# Nanobody mutations at an acidic site on a Flavobacteriaceae PARP-type domain protein

The site on this PARP-type domain-containing protein from Flavobacteriaceae poses a mixed chemical problem. Its helical surface places carboxylates beside a lysine and exposed hydrophobic side chains, so a binder must cover nonpolar surface while accommodating charges of both signs. All complexes described here were modeled, and the binding outcomes are predictions drawn from those models.

Target sequence: METIQSPTETKAIKDHKCDFCLGKIEKGTKYIKSVHKYDDIYSWKTHKQCSEIVSKLKMYDLCDEGVTTDNFIETIKEEYSDLMSNNQNEIYESKDFVLPNFQGQLQFVLSHYGVS

Starting nanobody (VHH): QVQLQESGGGLVQPGGSLRLSCTASESLSSFGFMGWYRQISGKERELVARIDIRKGTIDYSDSVKGRFTITRDNTKNTVYLQMNSLKRGDTAVYYCNAFLLKTLDDSLIWGQGTQVTVSS

A model of the two together, with the target as the first chain:
Amino acid sequence: METIQSPTETKAIKDHKCDFCLGKIEKGTKYIKSVHKYDDIYSWKTHKQCSEIVSKLKMYDLCDEGVTTDNFIETIKEEYSDLMSNNQNEIYESKDFVLPNFQGQLQFVLSHYGVS
Amino acid sequence: QVQLQESGGGLVQPGGSLRLSCTASESLSSFGFMGWYRQISGKERELVARIDIRKGTIDYSDSVKGRFTITRDNTKNTVYLQMNSLKRGDTAVYYCNAFLLKTLDDSLIWGQGTQVTVSS
Repeated sequence: METIQSPTETKAIKDHKCDFCLGKIEKGTKYIKSVHKYDDIYSWKTHKQCSEIVSKLKMYDLCDEGVTTDNFIETIKEEYSDLMSNNQNEIYESKDFVLPNFQGQLQFVLSHYGVS
Repeated sequence: QVQLQESGGGLVQPGGSLRLSCTASESLSSFGFMGWYRQISGKERELVARIDIRKGTIDYSDSVKGRFTITRDNTKNTVYLQMNSLKRGDTAVYYCNAFLLKTLDDSLIWGQGTQVTVSS
């Protein structure tokens, strides 16, 4: 894989799907875009916060071939699991606990690291 | 679908021991944590013991520390709960659970539960 355009902040002129979290990048918001070549040329579009958490968790140190959707998701979920271990009284003893979906797990991790 | 299969429950006298097993249908490396919860009749489900699969960190509830031990065998995809010095207050349905790392949603899976009864 070759990087043709380095990650650059861009304003969305339409809705996009974040290639890290699979969530929506809303029209009118700023996001991170890069352009790559493998067999074909393709763009990689991510929320600013998803790109930021990749750096804060040093995900590129874990992956020789770069950070993919799948290893981003796995890394976020592993971090969520670790953080939930540290917040255990709420989880351990409440029948009202409901495990959030992936977007909720991601938001919990983002908040812990001060990513907005 | 990933499944958890529990075994080892039963009837035991106070002071006795039991060993619970929970076997996953895939490698334990697919999980962030696995653990044991219990539901005492008329009460909320509560943590008994949990292990972080990748870091090896273990948490016990205060009510079982020193009496219960969680261990694992990665080659058998199995987590164990050794329960010693059992008390009548340990009578409950015991559930194994696991947190899946590779799924977006429905990440927490549960076994069907196994009854442990401590009675003379």

Residues are numbered sequentially along each chain, not by an antibody scheme. In the starting model, the binder's CDR2 faced target E74, E78 and D82, while CDR3 lay across target K77 and its hydrophobic neighbors. Each candidate carried binder mutations and was compared with the reference, the best design up to that point.

## 1. T103→S/D106→G

With T103→S/D106→G in CDR3, the candidate ranked far worse, and the starting design remained the reference. Binder T103 had hydrogen-bonded through its backbone to target K77, whereas D106 had no stable contact. The candidate could not be placed reliably on the target. Serine and glycine both allow more backbone freedom, which may have loosened the loop.

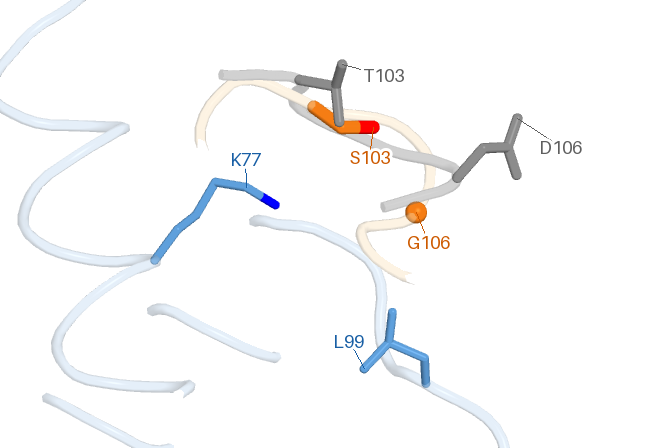
T103→S/D106→G overlaid on the reference pose near target K77 and L99, with old side chains in gray, new ones in orange and target residues in blue. The close-ups each come from a single predicted structure, whose polar contacts are dashed; some don't hold up in repeat predictions, and the text doesn't count them.

## 2. K55→R/K102→R

Predicted affinity fell with K55→R/K102→R, and the pair was dropped. In CDR2, R55 retained the lysine's packing and salt bridge with target D82. In CDR3, K102 had rested against target E74, but R102 only grazed E74 and K77, and binder L100 lost its backbone hydrogen bond to K77. Conserving charge therefore did not conserve the loop's fit.

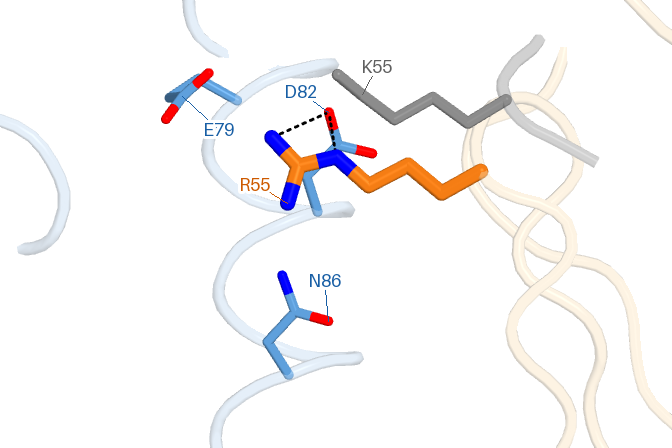
K55→R with target E79, D82 and N86.

## 3. K55→R/D106→G

The combination K55→R/D106→G ranked far worse and was discarded. Binder K55 had paired with target D82 and D106 had lacked a steady partner, but no dependable pose emerged after mutation. Since R55 had allowed a defined pose in candidate 2, suspicion fell on the glycine shared with candidate 1, although it was not tested alone.

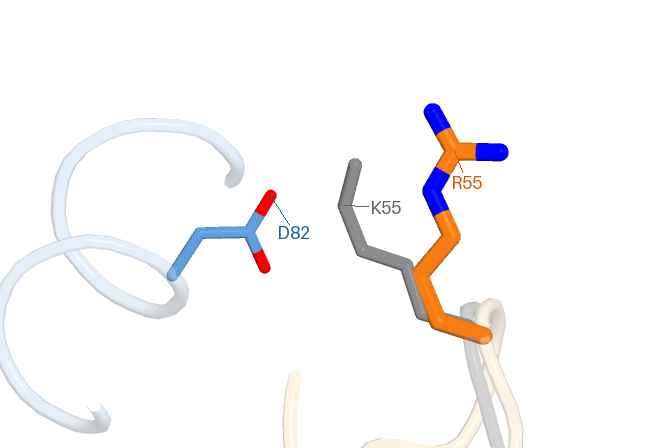
K55→R superimposed on the reference pose beside target D82.

## 4. F33→Q/R54→Y

F33→Q/R54→Y sharply lowered predicted affinity and was not retained. Binder F33, in CDR1, had only brushed target S81, while R54, in CDR2, had formed salt bridges with target E74 and E78. The new binding geometry was uncertain. Tyrosine cannot offset those negative charges, a plausible cost, but removing the ring at position 33 may also have mattered.

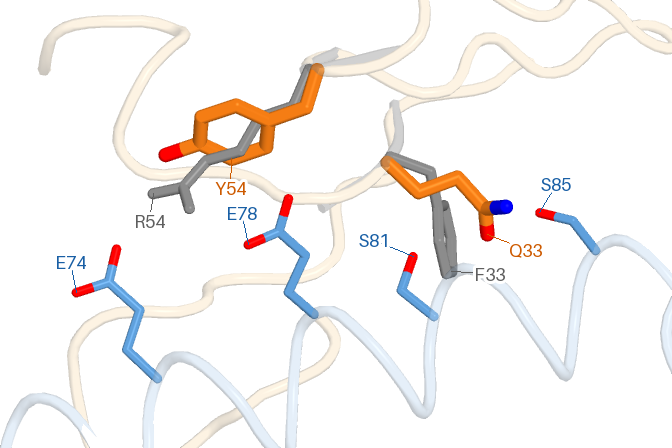
F33→Q/R54→Y overlaid on the reference pose, with target E74, E78, S81 and S85.

## 5. F33→H/F99→P

The candidate bearing F33→H/F99→P ranked far below the reference, which stayed in place. Binder F33 had been peripheral, but F99 in CDR3 had nestled among target K77, Y80, S81, L99 and Q105. No reliable complex was obtained. Proline offers much less hydrophobic surface and restricts the backbone, so it probably could not fill the ring's place; the histidine's share remained unknown.

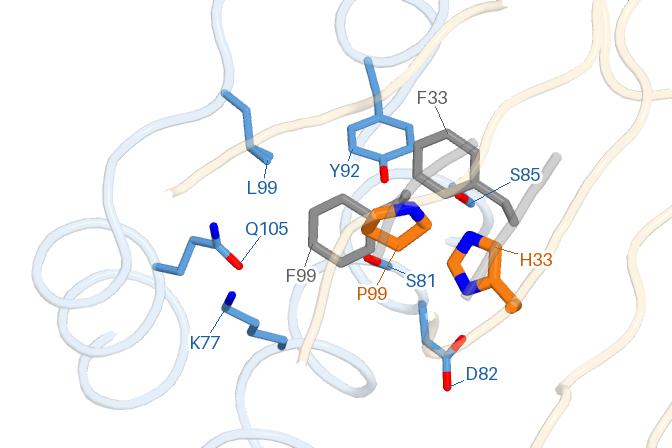
F33→H/F99→P with target residues including K77, S81, L99 and Q105.

## 6. F99→L/L104→I

For F99→L/L104→I, predicted affinity dropped steeply, and neither mutation was kept. Binder F99 had occupied the patch around target Y80, and L104 had lain against target I73 and F102. Although both CDR3 replacements were hydrophobic, the pose became uncertain. This suggested that shape mattered: leucine lacks a flat ring, and isoleucine branches closer to the backbone than leucine does.

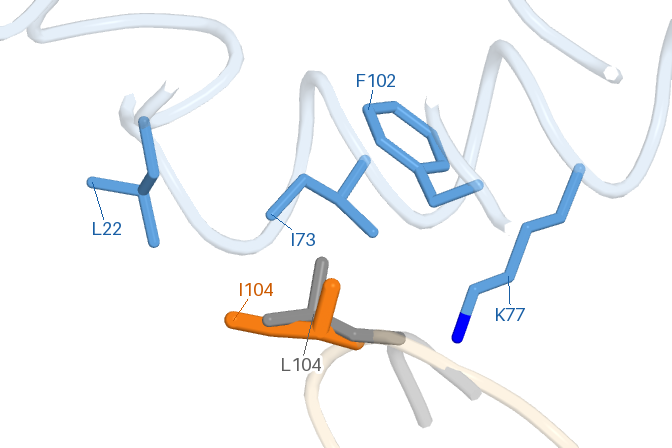
L104→I with target L22, I73, K77 and F102.

## 7. I53→F/K55→R

I53→F/K55→R in CDR2 ranked worse, leaving the reference unchanged. Neither isoleucine nor phenylalanine at binder position 53 engaged the target consistently, and R55 reproduced the lysine's packing and salt bridge with target D82. Elsewhere, binder F99 lost contact with target Q105. The contacts at the mutated positions did not explain the decline.

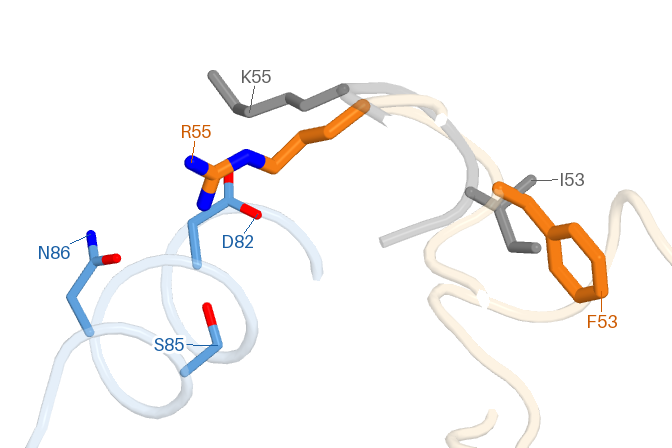
I53→F/K55→R near target D82, S85 and N86.

## 8. D105→G/L108→Y

A large fall in predicted affinity followed D105→G/L108→Y, and the candidate was set aside. These CDR3 residues had made only glancing contacts, binder D105 with target N101 and F102, and binder L108 with target L99. The mutated complex had no well-defined arrangement. Added flexibility or added bulk may have disturbed the loop, but the old contacts gave little explanation.

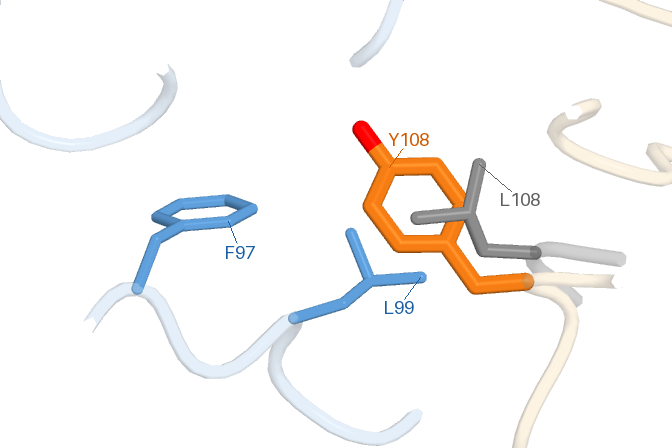
L108→Y beside target F97 and L99.

## 9. D52→R/K102→R

With D52→R/K102→R, the candidate ranked far better and became the reference. Binder D52 in CDR2 had placed a negative charge near target D82. R52 instead lay against D82, formed a salt bridge with it and hydrogen-bonded to the backbone of target S85. R102 kept the lysine's contact with target E74 and added a salt bridge.

The framework also engaged: binder Y37 gained a hydrogen bond to target E90, R45 to the backbone of target Y92, and the L47 backbone to target E93. In exchange, binder R54 lost its salt bridge to E78, K55 its packing with D82, and F99 its contact with Q105. Turning repulsion into attraction at position 52 was the likeliest explanation, since R102 had also appeared in the lower-ranked candidate 2, but neither mutation was isolated.

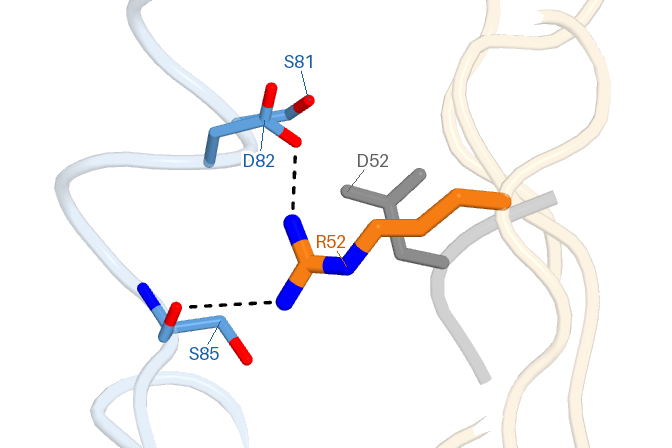
D52→R with target S81, D82 and S85.

## 10. K55→R/D106→G

Applied to the new reference, K55→R/D106→G ranked far worse and was rejected. R55 extended the lysine's salt bridging from target D82 to E79 as well, while G106 skimmed target K77 in addition to L99. The binder's L101 and L104 backbones gained hydrogen bonds to K77, and D105 met target N101. However, the framework bonds from R45 and L47 disappeared, as did L101 packing with target E74. The added contacts apparently did not compensate for this rearrangement.

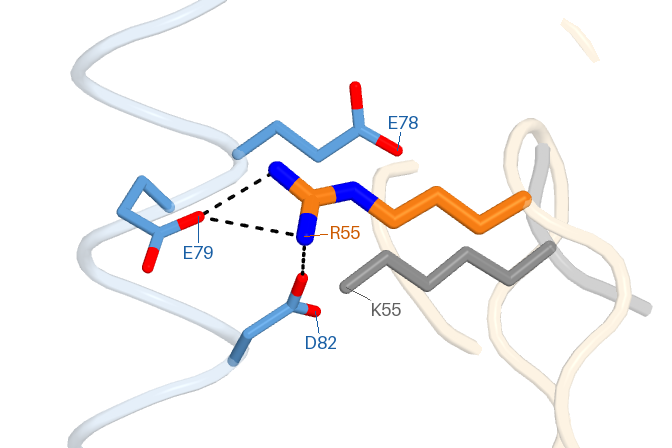
K55→R with target E78, E79 and D82.

## 11. F99→N/L108→V

Predicted affinity fell steeply with F99→N/L108→V, so the reference stood. Binder F99 had been seated against target K77, Y80, S81, Y92 and L99, and L108 against Y92. The candidate had no trustworthy pose. Both replacements were smaller and asparagine was polar, so lost hydrophobic coverage was a reasonable inference, consistent with the proline and leucine results at position 99.

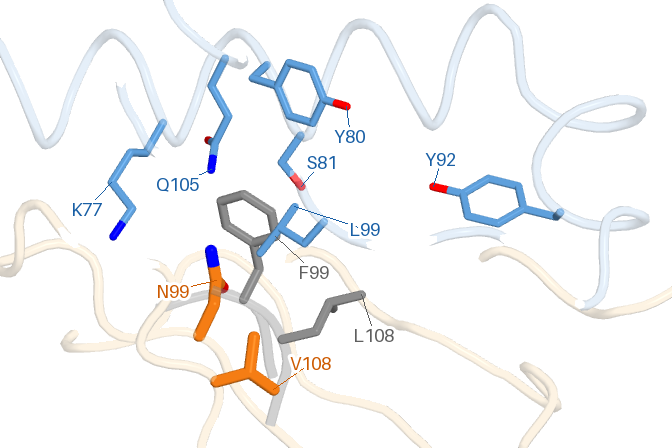
F99→N/L108→V with target residues including K77, Y80, Y92 and L99.

## 12. R52→S/D106→T

The R52→S/D106→T candidate ranked worse and was not carried forward. S52 made only faint contact with target D82, giving up the arginine's salt bridge and its bond to target S85, while T106 lost the marginal contact with target L99. Binder Y37 and R45 lost interactions around target E90 and Y92, although R50 and R54 gained salt bridges to target E93 and E78, and K55 regained packing with D82. The result suggested that arginine at position 52 did more than remove a repulsive charge.

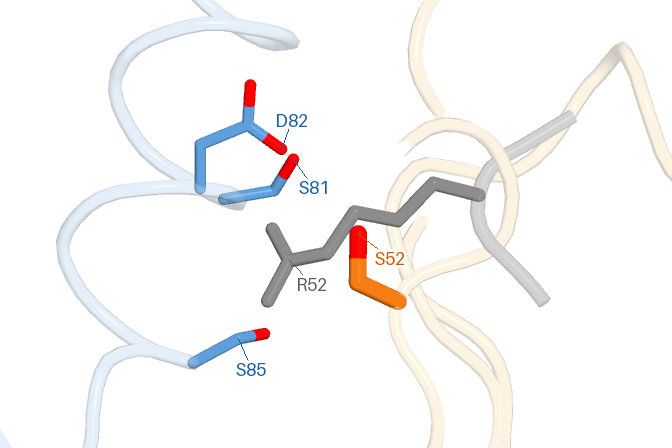
R52→S with target S81, D82 and S85.

## 13. L101→Y/D106→M

L101→Y/D106→M brought a large drop in predicted affinity and was discarded. Binder L101 had fitted against target E74, K77 and E78, whereas D106 had just grazed target L99. The resulting pose was unreliable. Tyrosine may have been too bulky against the helix, but every replacement of D106 had accompanied a decline, hinting that the aspartate supported the conformation of CDR3.

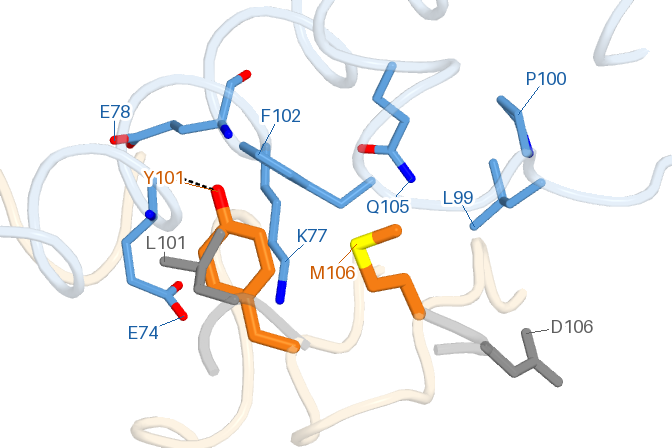
L101→Y/D106→M with target residues including E74, K77, E78 and L99.

## 14. F33→L/K55→R

The pair F33→L/K55→R ranked below the reference and was not adopted. Binder F33 had contacted target S81 and Y92, but L33 reached only S81. R55 traded the lysine's salt bridge with target D82 for slight contacts with E78 and D82. Binder W110 gained packing with Y92, while Y37 lost its hydrogen bond to target E90. Reduced aromatic contact and weaker charge pairing could each have contributed.

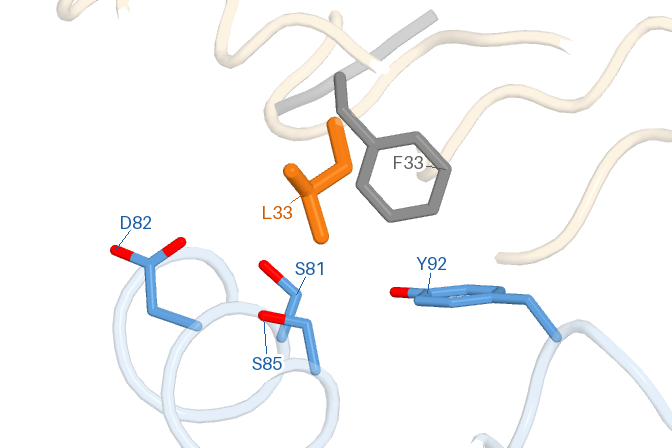
F33→L with target S81, D82, S85 and Y92.

## 15. R50→Q/R54→E

With R50→Q/R54→E in CDR2, predicted affinity fell sharply, and the reference was retained. Binder R50 had formed a salt bridge with target E90; Q50 merely brushed target S85 and Y92. R54 had paired with target E74 and leaned on E78, whereas E54 brought a like charge close to E78. Binder Y37 and R45 lost their hydrogen bonds, although F99 recovered contact with target Q105. Stripping positive charge from this loop probably undermined its match to the acidic surface.

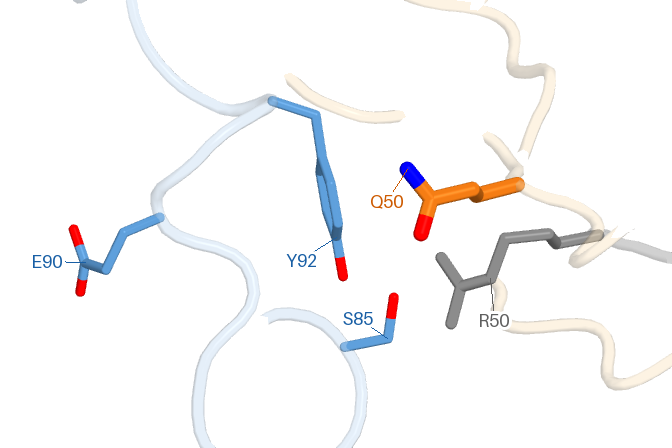
R50→Q with target S85, E90 and Y92.

## 16. G56→N/L100→D

Predicted affinity rose with G56→N/L100→D, and this candidate became the reference. Binder position 56 in CDR2 had no steady target contact before or after, and D100 in CDR3 kept the leucine's backbone hydrogen bond to target K77. That bond does not require a particular side chain, which may explain why aspartate was tolerated. The contacts did not account for the gain itself.

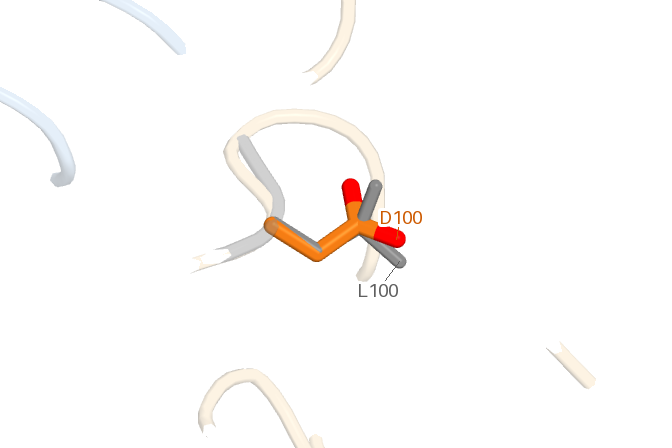
L100→D, with no target residue near enough to be drawn.

## Best design and the preferences of the site

Candidate 16 was the best design overall. It carried D52→R/G56→N/L100→D/K102→R, ranked far better than the start and had a confidently modeled interface.

Final sequence: QVQLQESGGGLVQPGGSLRLSCTASESLSSFGFMGWYRQISGKERELVARIRIRKNTIDYSDSVKGRFTITRDNTKNTVYLQMNSLKRGDTAVYYCNAFDLRTLDDSLIWGQGTQVTVSS

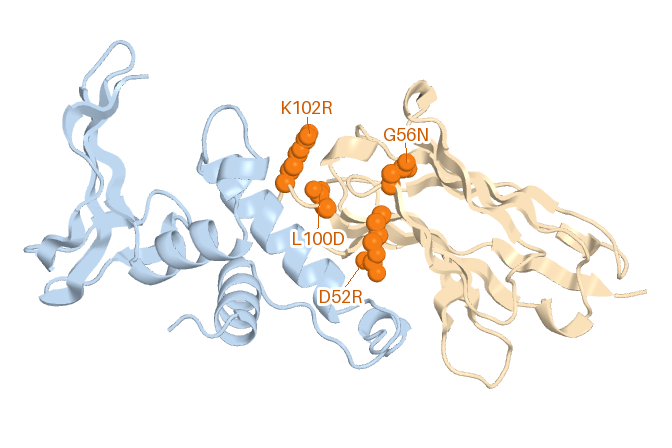
The final complex, with the target in pale blue, the binder in pale orange and side chains that differ from the start as orange spheres.

Because mutations were tested in pairs, preferences at single positions remained inferences. The predictions favored positive binder residues facing the target's carboxylates: R52 and K55 at D82, R54 and R102 at E74, and R50 at E90. They also favored aromatic rings at F33 and F99 around target S81 and Y92, with leucines at L101 against the helix, L104 against target I73 and F102, and L108 against Y92. Target K77 was held by hydrogen bonds from binder S107 and the D100 and T103 backbones, while framework Y37 and L47 engaged target E90 and E93.

The predictions argued against acidic side chains at binder positions 52 and 54, smaller or polar replacements for F33 and F99, and arginine in place of K55. They also disfavored glycine at positions 105 and 106, and every tested replacement of D106, despite how little these residues touched the target. Overall, they favored a cationic CDR2 beside a CDR3 that kept its hydrophobic side chains at the interface and its backbone bonded to target K77.